The nanobody studied here covers a mostly helical surface of the DNA/RNA-binding protein Alba, from unclassified Methanomassiliicoccales, where hydrophobic side chains lie beside charged ones.

Target sequence: MFEGNVMFVGKKPIMSYVLTAVPKLEELGGLTVRARGMSISKAVDIALILQDRYVKECHIDAIDIRTEVLDGENGEKVKVSSIEIRLSSPVTTAK

Starting nanobody: EVQLVESGGGVVQPGGSLRLSCVASRIIKGLKLAAWYRQTPGNQRDWLATIDDDGSTAYADSVKGRFTVSRDNAKNTVYLQMNSLRPEDTALYYCRDFLNGYWGQGTLVTVSS

Computed backbone of the complex, before any changes:
Amino acid sequence: MFEGNVMFVGKKPIMSYVLTAVPKLEELGGLTVRARGMSISKAVDIALILQDRYVKECHIDAIDIRTEVLDGENGEKVKVSSIEIRLSSPVTTAK
Amino acid sequence: EVQLVESGGGVVQPGGSLRLSCVASRIIKGLKLAAWYRQTPGNQRDWLATIDDDGSTAYADSVKGRFTVSRDNAKNTVYLQMNSLRPEDTALYYCRDFLNGYWGQGTLVTVSS
């Protein structure tokens, strides 16, 4: 799921995110991969696969980690870890 | 010399189907990462679907369930099967080779009664 240049990592296979991210990174010149909890390792994998295989000029500009406080099912507050990985591509046109 | 050639566009009625083809010239060393886009006048090209050389795919929400991207590596060709077409699908359809940076010239799809 995208909100602007932010991709939220969920339950889909890693390659579904990677293949969606390539056109988005090309269009916008940048992309932020965001994940919580157990999806954090998946976000790291997505970023590295993009850099290693598909967008070799892709740069990891920043990695931000933080604690988020979410509302549980019954109004209970739950703390989770989150990550934001900011990617950039310096070239969006090719010949 | 043209590196990517789209074909298969035409005029169809709503609810109809079309299959687009994108043939890469052999100077392209295989379509490793390919995509389909479409464009209406005055707008940017919209991404529709991506396919890699292992056959993994991803789709834009607007076409998921209606469009299927596939490939035939022996023919250096990528396809877009478009089903349940709507007037909103009327556009010029482009093939993209991400790794080499090529666009095709486009093939026109018109969905009209």

Residues are numbered sequentially along each chain, without an antibody numbering scheme. All structures and outcomes are computed predictions, and none has been checked by experiment. Each mutant is compared with the parent, the best design so far. Residues belong to the binder unless labelled as the target's.

## Mutant 1

Q: Leu31 (CDR1) has no steady contact, Ser56 (CDR2) grazes target Met15 and Leu19, and Phe98 (CDR3) rests on target Val22, Pro23 and Glu26. What happens with isoleucine in place of Leu31, glutamate in place of Ser56 and methionine in place of Phe98?

A: Predicted affinity decreases, so the parent stays. Ile31 makes no steady contact, Glu56 meets target Met15, and Met98 keeps only target Pro23. Thinner packing may contribute, but no replacement can be singled out.

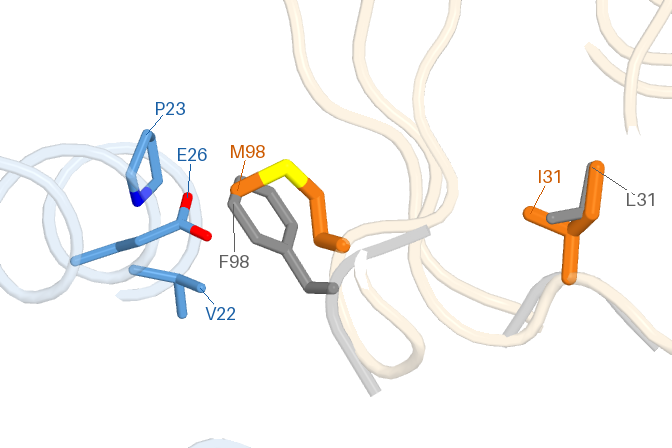
Methionine in place of Phe98 and isoleucine in place of Leu31, with target Val22, Pro23 and Glu26 (old side chains gray, new ones orange, target blue). Only one of the repeated predictions is pictured each time, with dashes for its possible hydrogen bonds; some don't hold up in repeat predictions, and the text doesn't count them.

## Mutant 2

Q: Leu33 (CDR1) lies against target Val22 and Tyr54, and Asp52 (CDR2) hydrogen-bonds to that tyrosine. What about isoleucine in place of Leu33 and valine in place of Asp52, plus glutamate in place of Asp53 and threonine in place of Asp54, both outside the interface?

A: The set is predicted to impair binding severely and is dropped. No reliable complex emerges. Valine's side chain cannot hydrogen-bond, which is one possible cause.

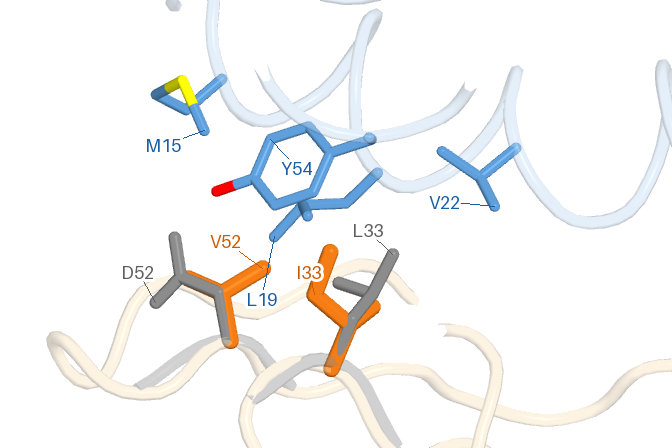
Isoleucine in place of Leu33 and valine in place of Asp52, overlaid on the parent's pose near target Leu19, Val22 and Tyr54.

## Mutant 3

Q: Arg96 (CDR3) forms a salt bridge with target Glu26. How does histidine in place of Arg96 fare?

A: Predicted affinity decreases sharply, and the arginine stays. The mutant cannot be placed with confidence. Histidine is shorter and mostly uncharged, so it probably cannot sustain the bridge.

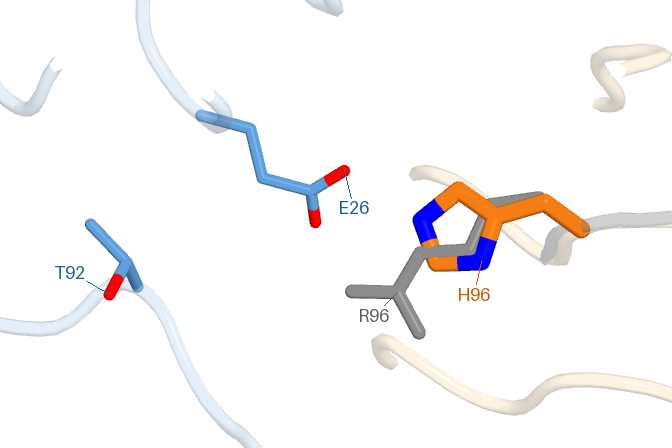
Histidine in place of Arg96, overlaid on the parent's pose near target Glu26 and Thr92.

## Mutant 4

Q: Ser56 brushes target Met15 and Leu19, while Lys32, Asp53 and Gly101 have no steady partners. What follows from glutamate in place of both Lys32 and Ser56, arginine in place of Asp53 and lysine in place of Gly101?

A: This mutant is predicted to improve binding and becomes the parent. Lys101 in CDR3 forms a salt bridge with target Glu57, Glu56 skims target Leu19, and the others make no steady contact. The new charge pair is a plausible, though not isolated, cause.

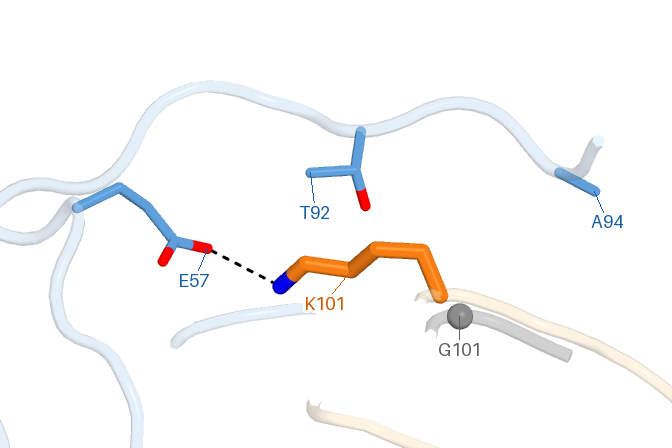
Lysine in place of Gly101, with target Glu57, Thr92 and Ala94.

## Mutant 5

Q: Thr50 (CDR2) lies against target Leu19 and hydrogen-bonds to its backbone. Asp52 now only grazes target Met15, Leu19 and Tyr54, while Phe98 covers target Val22, Pro23 and Glu26. What about serine in place of Thr50, phenylalanine in place of Asp52 and tryptophan in place of Phe98?

A: A large decrease in affinity is predicted, and the parent stands. No dependable pose is found. The bigger rings may crowd the interface, and serine lacks threonine's methyl group for packing.

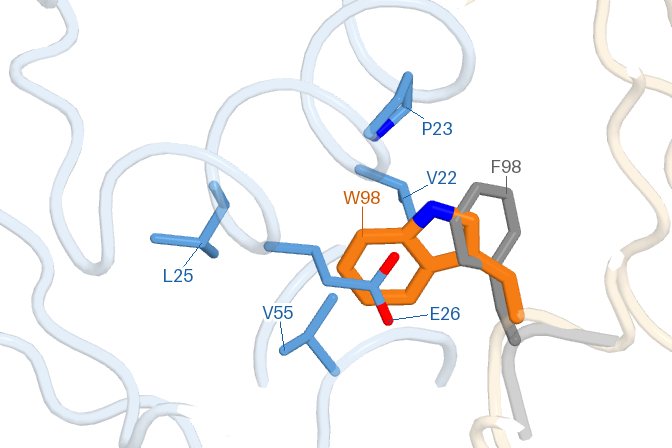
Tryptophan in place of Phe98, overlaid on the parent's pose near target Val22, Pro23 and Glu26.

## Mutant 6

Q: Leu33 contacts target Val22 and Tyr54, Thr57 brushes target Leu19, Arg96 pairs with target Glu26, and Tyr102 has no steady partner. What do phenylalanine in place of Leu33, valine in place of Thr57, lysine in place of Arg96 and asparagine in place of Tyr102 do?

A: They are predicted to impair binding greatly and are discarded. Yet Phe33 adds target Leu19, Lys96 keeps the bridge, and the other positions behave as before. The contacts do not explain the loss.

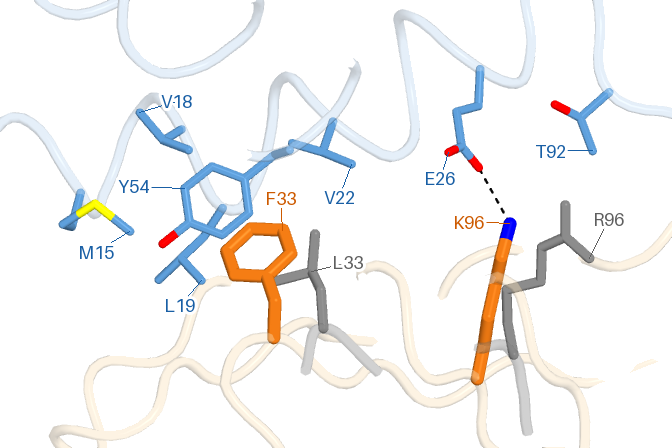
Phenylalanine in place of Leu33 and lysine in place of Arg96, with target Leu19, Val22, Glu26 and Tyr54.

## Mutant 7

Q: Phe98 sits on target Val22, Pro23 and Glu26. What does methionine in place of Phe98 do alone?

A: Predicted affinity is essentially unchanged, and the parent is retained. Met98 holds target Val22 and Pro23 but leaves target Glu26, which gains a hydrogen bond from framework Tyr37. The ring therefore seems dispensable here.

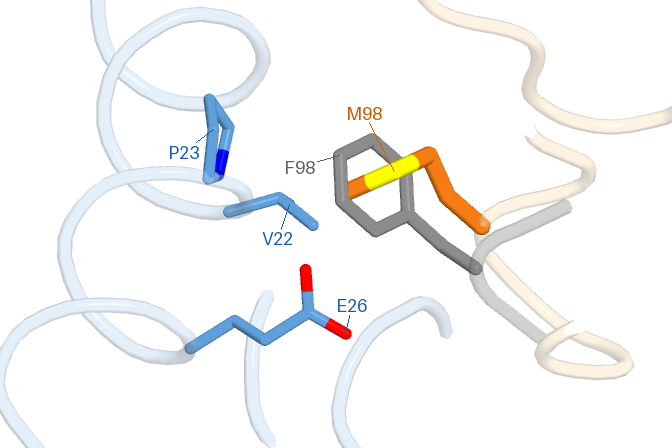
Methionine in place of Phe98, with target Val22, Pro23 and Glu26.

## Mutant 8

Q: Leu33 touches target Val22 and Tyr54, Arg96 and Lys101 pair with target Glu26 and Glu57 respectively, and Tyr102 is free. What comes of isoleucine in place of Leu33, glycine in place of Arg96, threonine in place of Lys101 and leucine in place of Tyr102?

A: Predicted affinity decreases steeply, so none is kept. The binder's position becomes uncertain, probably in part because both positive partners of the target glutamates are gone.

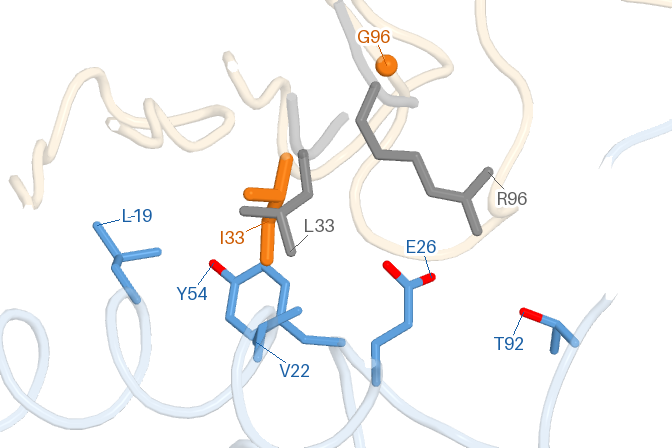
Isoleucine in place of Leu33 and glycine in place of Arg96, overlaid on the parent's pose near target Val22, Glu26 and Tyr54.

## Mutant 9

Q: Leu33 meets target Val22 and Tyr54, Ala58 (CDR2) rests on target Leu19, and Leu99 (CDR3) grazes target Tyr54. What about phenylalanine in place of both Leu33 and Leu99, with glycine in place of Ala58?

A: The combination is predicted to impair binding and is set aside. Phe33 adds target Leu19, Phe99 covers target Val22 and Tyr54, and Glu56 reaches target Met15. However, Gly58 only skims the helix, and Lys101 loses its bridge. Those losses may outweigh the extra packing.

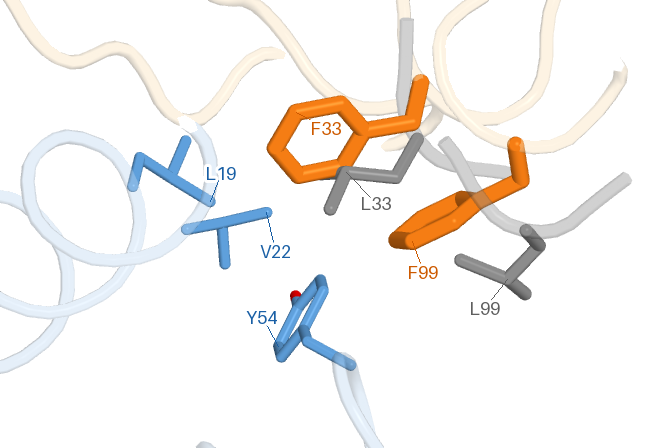
Phenylalanine in place of Leu33 and Leu99, with target Leu19, Val22 and Tyr54.

## Mutant 10

Q: Leu31 has no steady partner, Phe98 covers target Val22, Pro23 and Glu26, and Leu99 brushes target Tyr54. What happens with isoleucine in place of Leu31 and methionine in place of both Phe98 and Leu99?

A: Predicted affinity increases, making this the parent. Ile31 stays free, Met98 holds target Val22 and Pro23, and Met99 settles against target Tyr54. Target Glu26 gains a hydrogen bond from Tyr37 and a salt bridge from Lys101. Since Met98 alone was neutral, the flexible Met99 may be helping, though it is not tested separately.

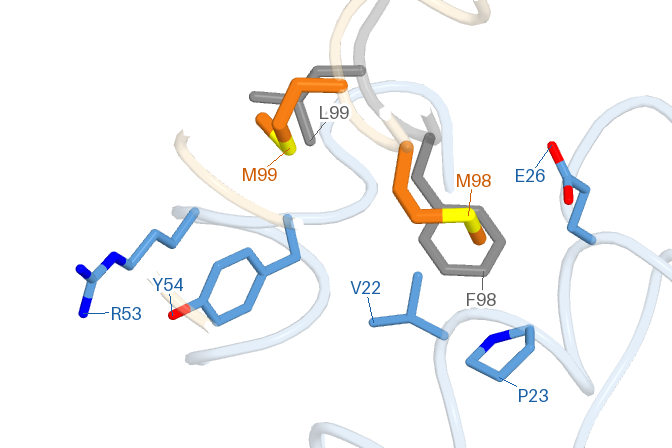
Methionine in place of Phe98 and Leu99, with target Val22, Pro23, Glu26 and Tyr54.

## Mutant 11

Q: Leu33 contacts target Val22 and Tyr54. Around target Leu19, Thr50 packs and bonds to the backbone, Ala58 packs, and Glu56 touches lightly. What about valine in place of Leu33 and Thr50, and asparagine in place of Glu56 and Ala58?

A: These are predicted to impair binding markedly, and the parent stays. Val33 trades target Val22 for Leu19, Asn56 touches only lightly, and Asn58 swaps its packing for a hydrogen bond to target Thr20. Val50 still packs but lacks the hydroxyl for the backbone bond, a likely cost.

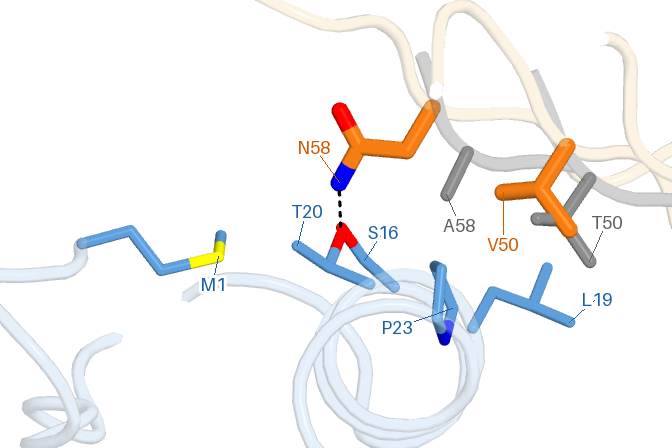
Asparagine in place of Ala58 and valine in place of Thr50, with target Ser16, Leu19 and Thr20.

## Mutant 12

Q: Thr50 bonds to and lies against target Leu19, Glu56 and Thr57 graze it, and Arg96 pairs with target Glu26. How do tryptophan in place of Thr50 and Glu56, and serine in place of Thr57 and Arg96, fare?

A: Predicted affinity decreases drastically, and the mutant is dropped. No trustworthy arrangement appears. Tryptophan may be too bulky at position 50, and serine cannot form the salt bridge.

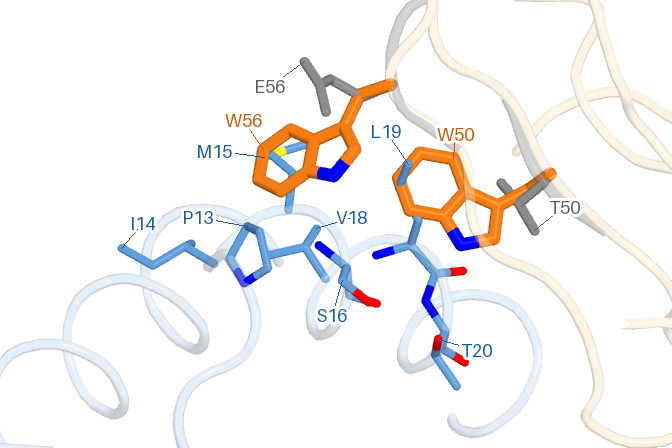
Tryptophan in place of Thr50 and Glu56, overlaid on the parent's pose near target Met15, Ser16 and Leu19.

## Mutant 13

Q: Asp52 makes only glancing contact with target Met15, Leu19 and Tyr54. What does asparagine in place of Asp52 do?

A: This replacement is predicted to improve binding, giving a new parent. Asn52 hydrogen-bonds to target Tyr54. Aspartate did so in the starting design too, so the advantage may be that a neutral amide is easier to bury beside hydrophobic residues.

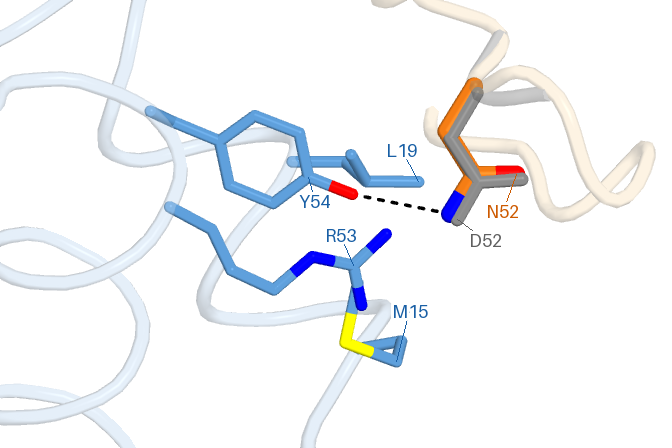
Asparagine in place of Asp52, with target Met15, Leu19 and Tyr54.

## Mutant 14

Q: Glu32 (CDR1) now forms a salt bridge with target Arg53. Thr50, Asn52 and Arg96 bond to target Leu19, Tyr54 and Glu26 respectively. What about glycine in place of Glu32, arginine in place of Thr50, aspartate in place of Asn52 and tyrosine in place of Arg96?

A: The predicted decrease in affinity is large, so the parent remains. The binding mode is left unresolved. The mutant removes both salt bridges and reverses the preceding gain, probably compounding the harm.

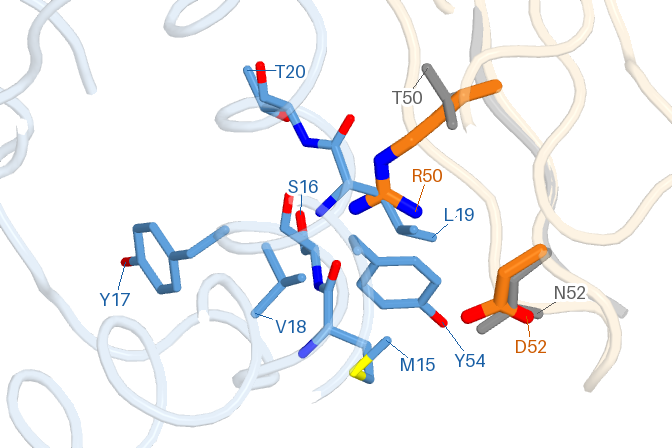
Arginine in place of Thr50 and aspartate in place of Asn52, overlaid on the parent's pose near target Met15, Leu19 and Tyr54.

## Mutant 15

Q: Thr57 (CDR2) skims target Ser16 and Leu19. What is the effect of isoleucine in place of Thr57?

A: Predicted affinity holds about level, and threonine stays. Ile57 merely grazes target Leu19, so the position seems too peripheral to reward added hydrophobicity.

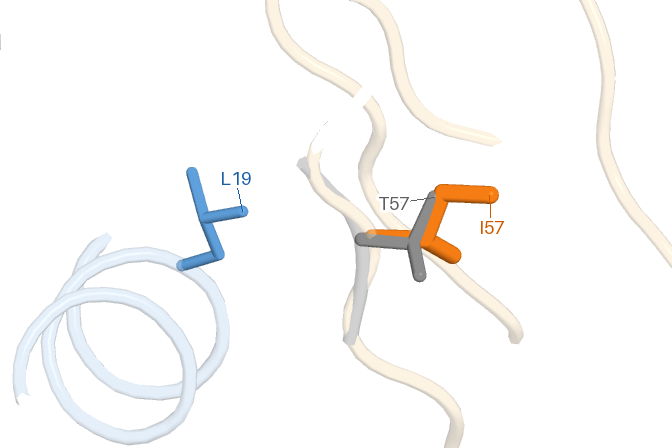
Isoleucine in place of Thr57, with target Leu19.

## Mutant 16

Q: Asn52 bonds to target Tyr54, Met99 rests on it, and Arg96 pairs with target Glu26. What follows from leucine in place of Asn52, tyrosine in place of Arg96 and glutamine in place of Met99?

A: The trio is predicted to impair binding heavily and is discarded. Leu52 and Glu56 lie against target Leu19, with Leu52 also on target Tyr54. Tyr96 hydrogen-bonds to target Glu26, and Gln99 to the backbone of target Arg53. These apparently cannot offset losing the salt bridge, the bonds from Asn52 and Tyr37, and Thr50's whole hold on target Leu19.

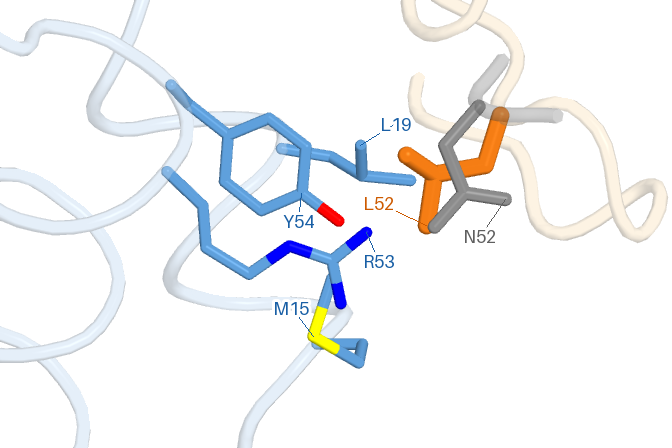
Leucine in place of Asn52, with target Met15, Leu19 and Tyr54.

## Mutant 17

Q: Glu32 pairs with target Arg53, Leu33 contacts target Val22 and Tyr54, and Arg96 pairs with target Glu26. What about glutamine in place of Glu32, phenylalanine in place of Leu33 and glycine in place of Arg96?

A: Predicted affinity decreases greatly, leaving the parent in place. Phe33 adds target Leu19, but Gln32 and Gly96 have no steady partners. Tyr37 lets go of target Glu26, and Met98 of target Pro23. The missing charge pairs are the likeliest cause.

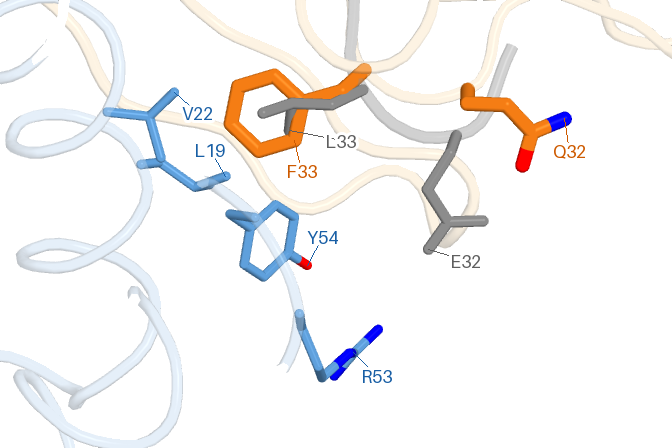
Phenylalanine in place of Leu33 and glutamine in place of Glu32, with target Leu19, Val22, Arg53 and Tyr54.

## Mutant 18

Q: Glu32 forms a salt bridge with target Arg53. How does aspartate in place of Glu32 fare?

A: Little change in affinity is predicted, and glutamate is kept. Asp32 preserves the bridge, suggesting that either length of acid serves.

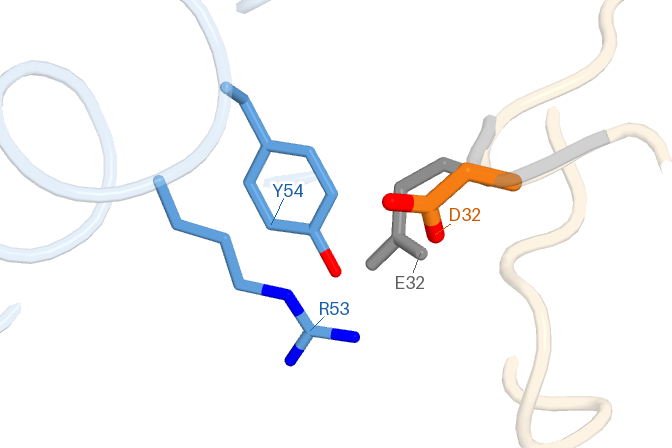
Aspartate in place of Glu32, with target Arg53 and Tyr54.

## What the target asks of a binder

The best design is mutant 13, which carries the replacements from mutants 4 and 10 plus Asn52. Its modelled interface is confident, and its predicted affinity is far above that of the start.

Final nanobody: EVQLVESGGGVVQPGGSLRLSCVASRIIKGIELAAWYRQTPGNQRDWLATINRDGETAYADSVKGRFTVSRDNAKNTVYLQMNSLRPEDTALYYCRDMMNKYWGQGTLVTVSS

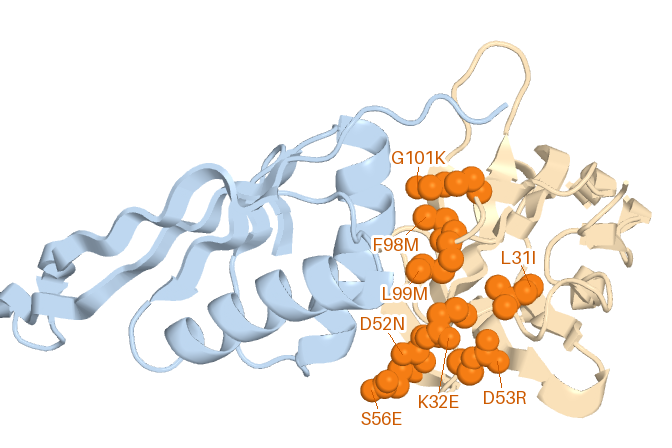
The final complex, with the target pale blue, the binder pale orange and side chains that differ from the start as orange spheres.

The predictions favor moderately sized nonpolar side chains over the target's helical patch: Leu33 on target Val22 and Tyr54, Ala58 on target Leu19 and Thr20, Met98 on target Val22 and Pro23, and Met99 on target Tyr54. Framework Trp47, never varied, covers target Thr20 and Pro23. Within this patch, they favor small, neutral hydrogen-bonding groups: Thr50 for the backbone of target Leu19 and Asn52 for target Tyr54.

Around it, they favor complementary charges. Arg96 pairs with target Glu26, supported by Tyr37, while Lys101 reaches target Glu26 and Glu57. Either acid at position 32 suits target Arg53.

The clearest thing to avoid is losing Arg96, since every mutant without it has much lower predicted affinity. Replacing Leu33 or Thr50 also consistently accompanies predicted losses, although always alongside other changes, and no mutant that adds an aromatic ring comes out ahead.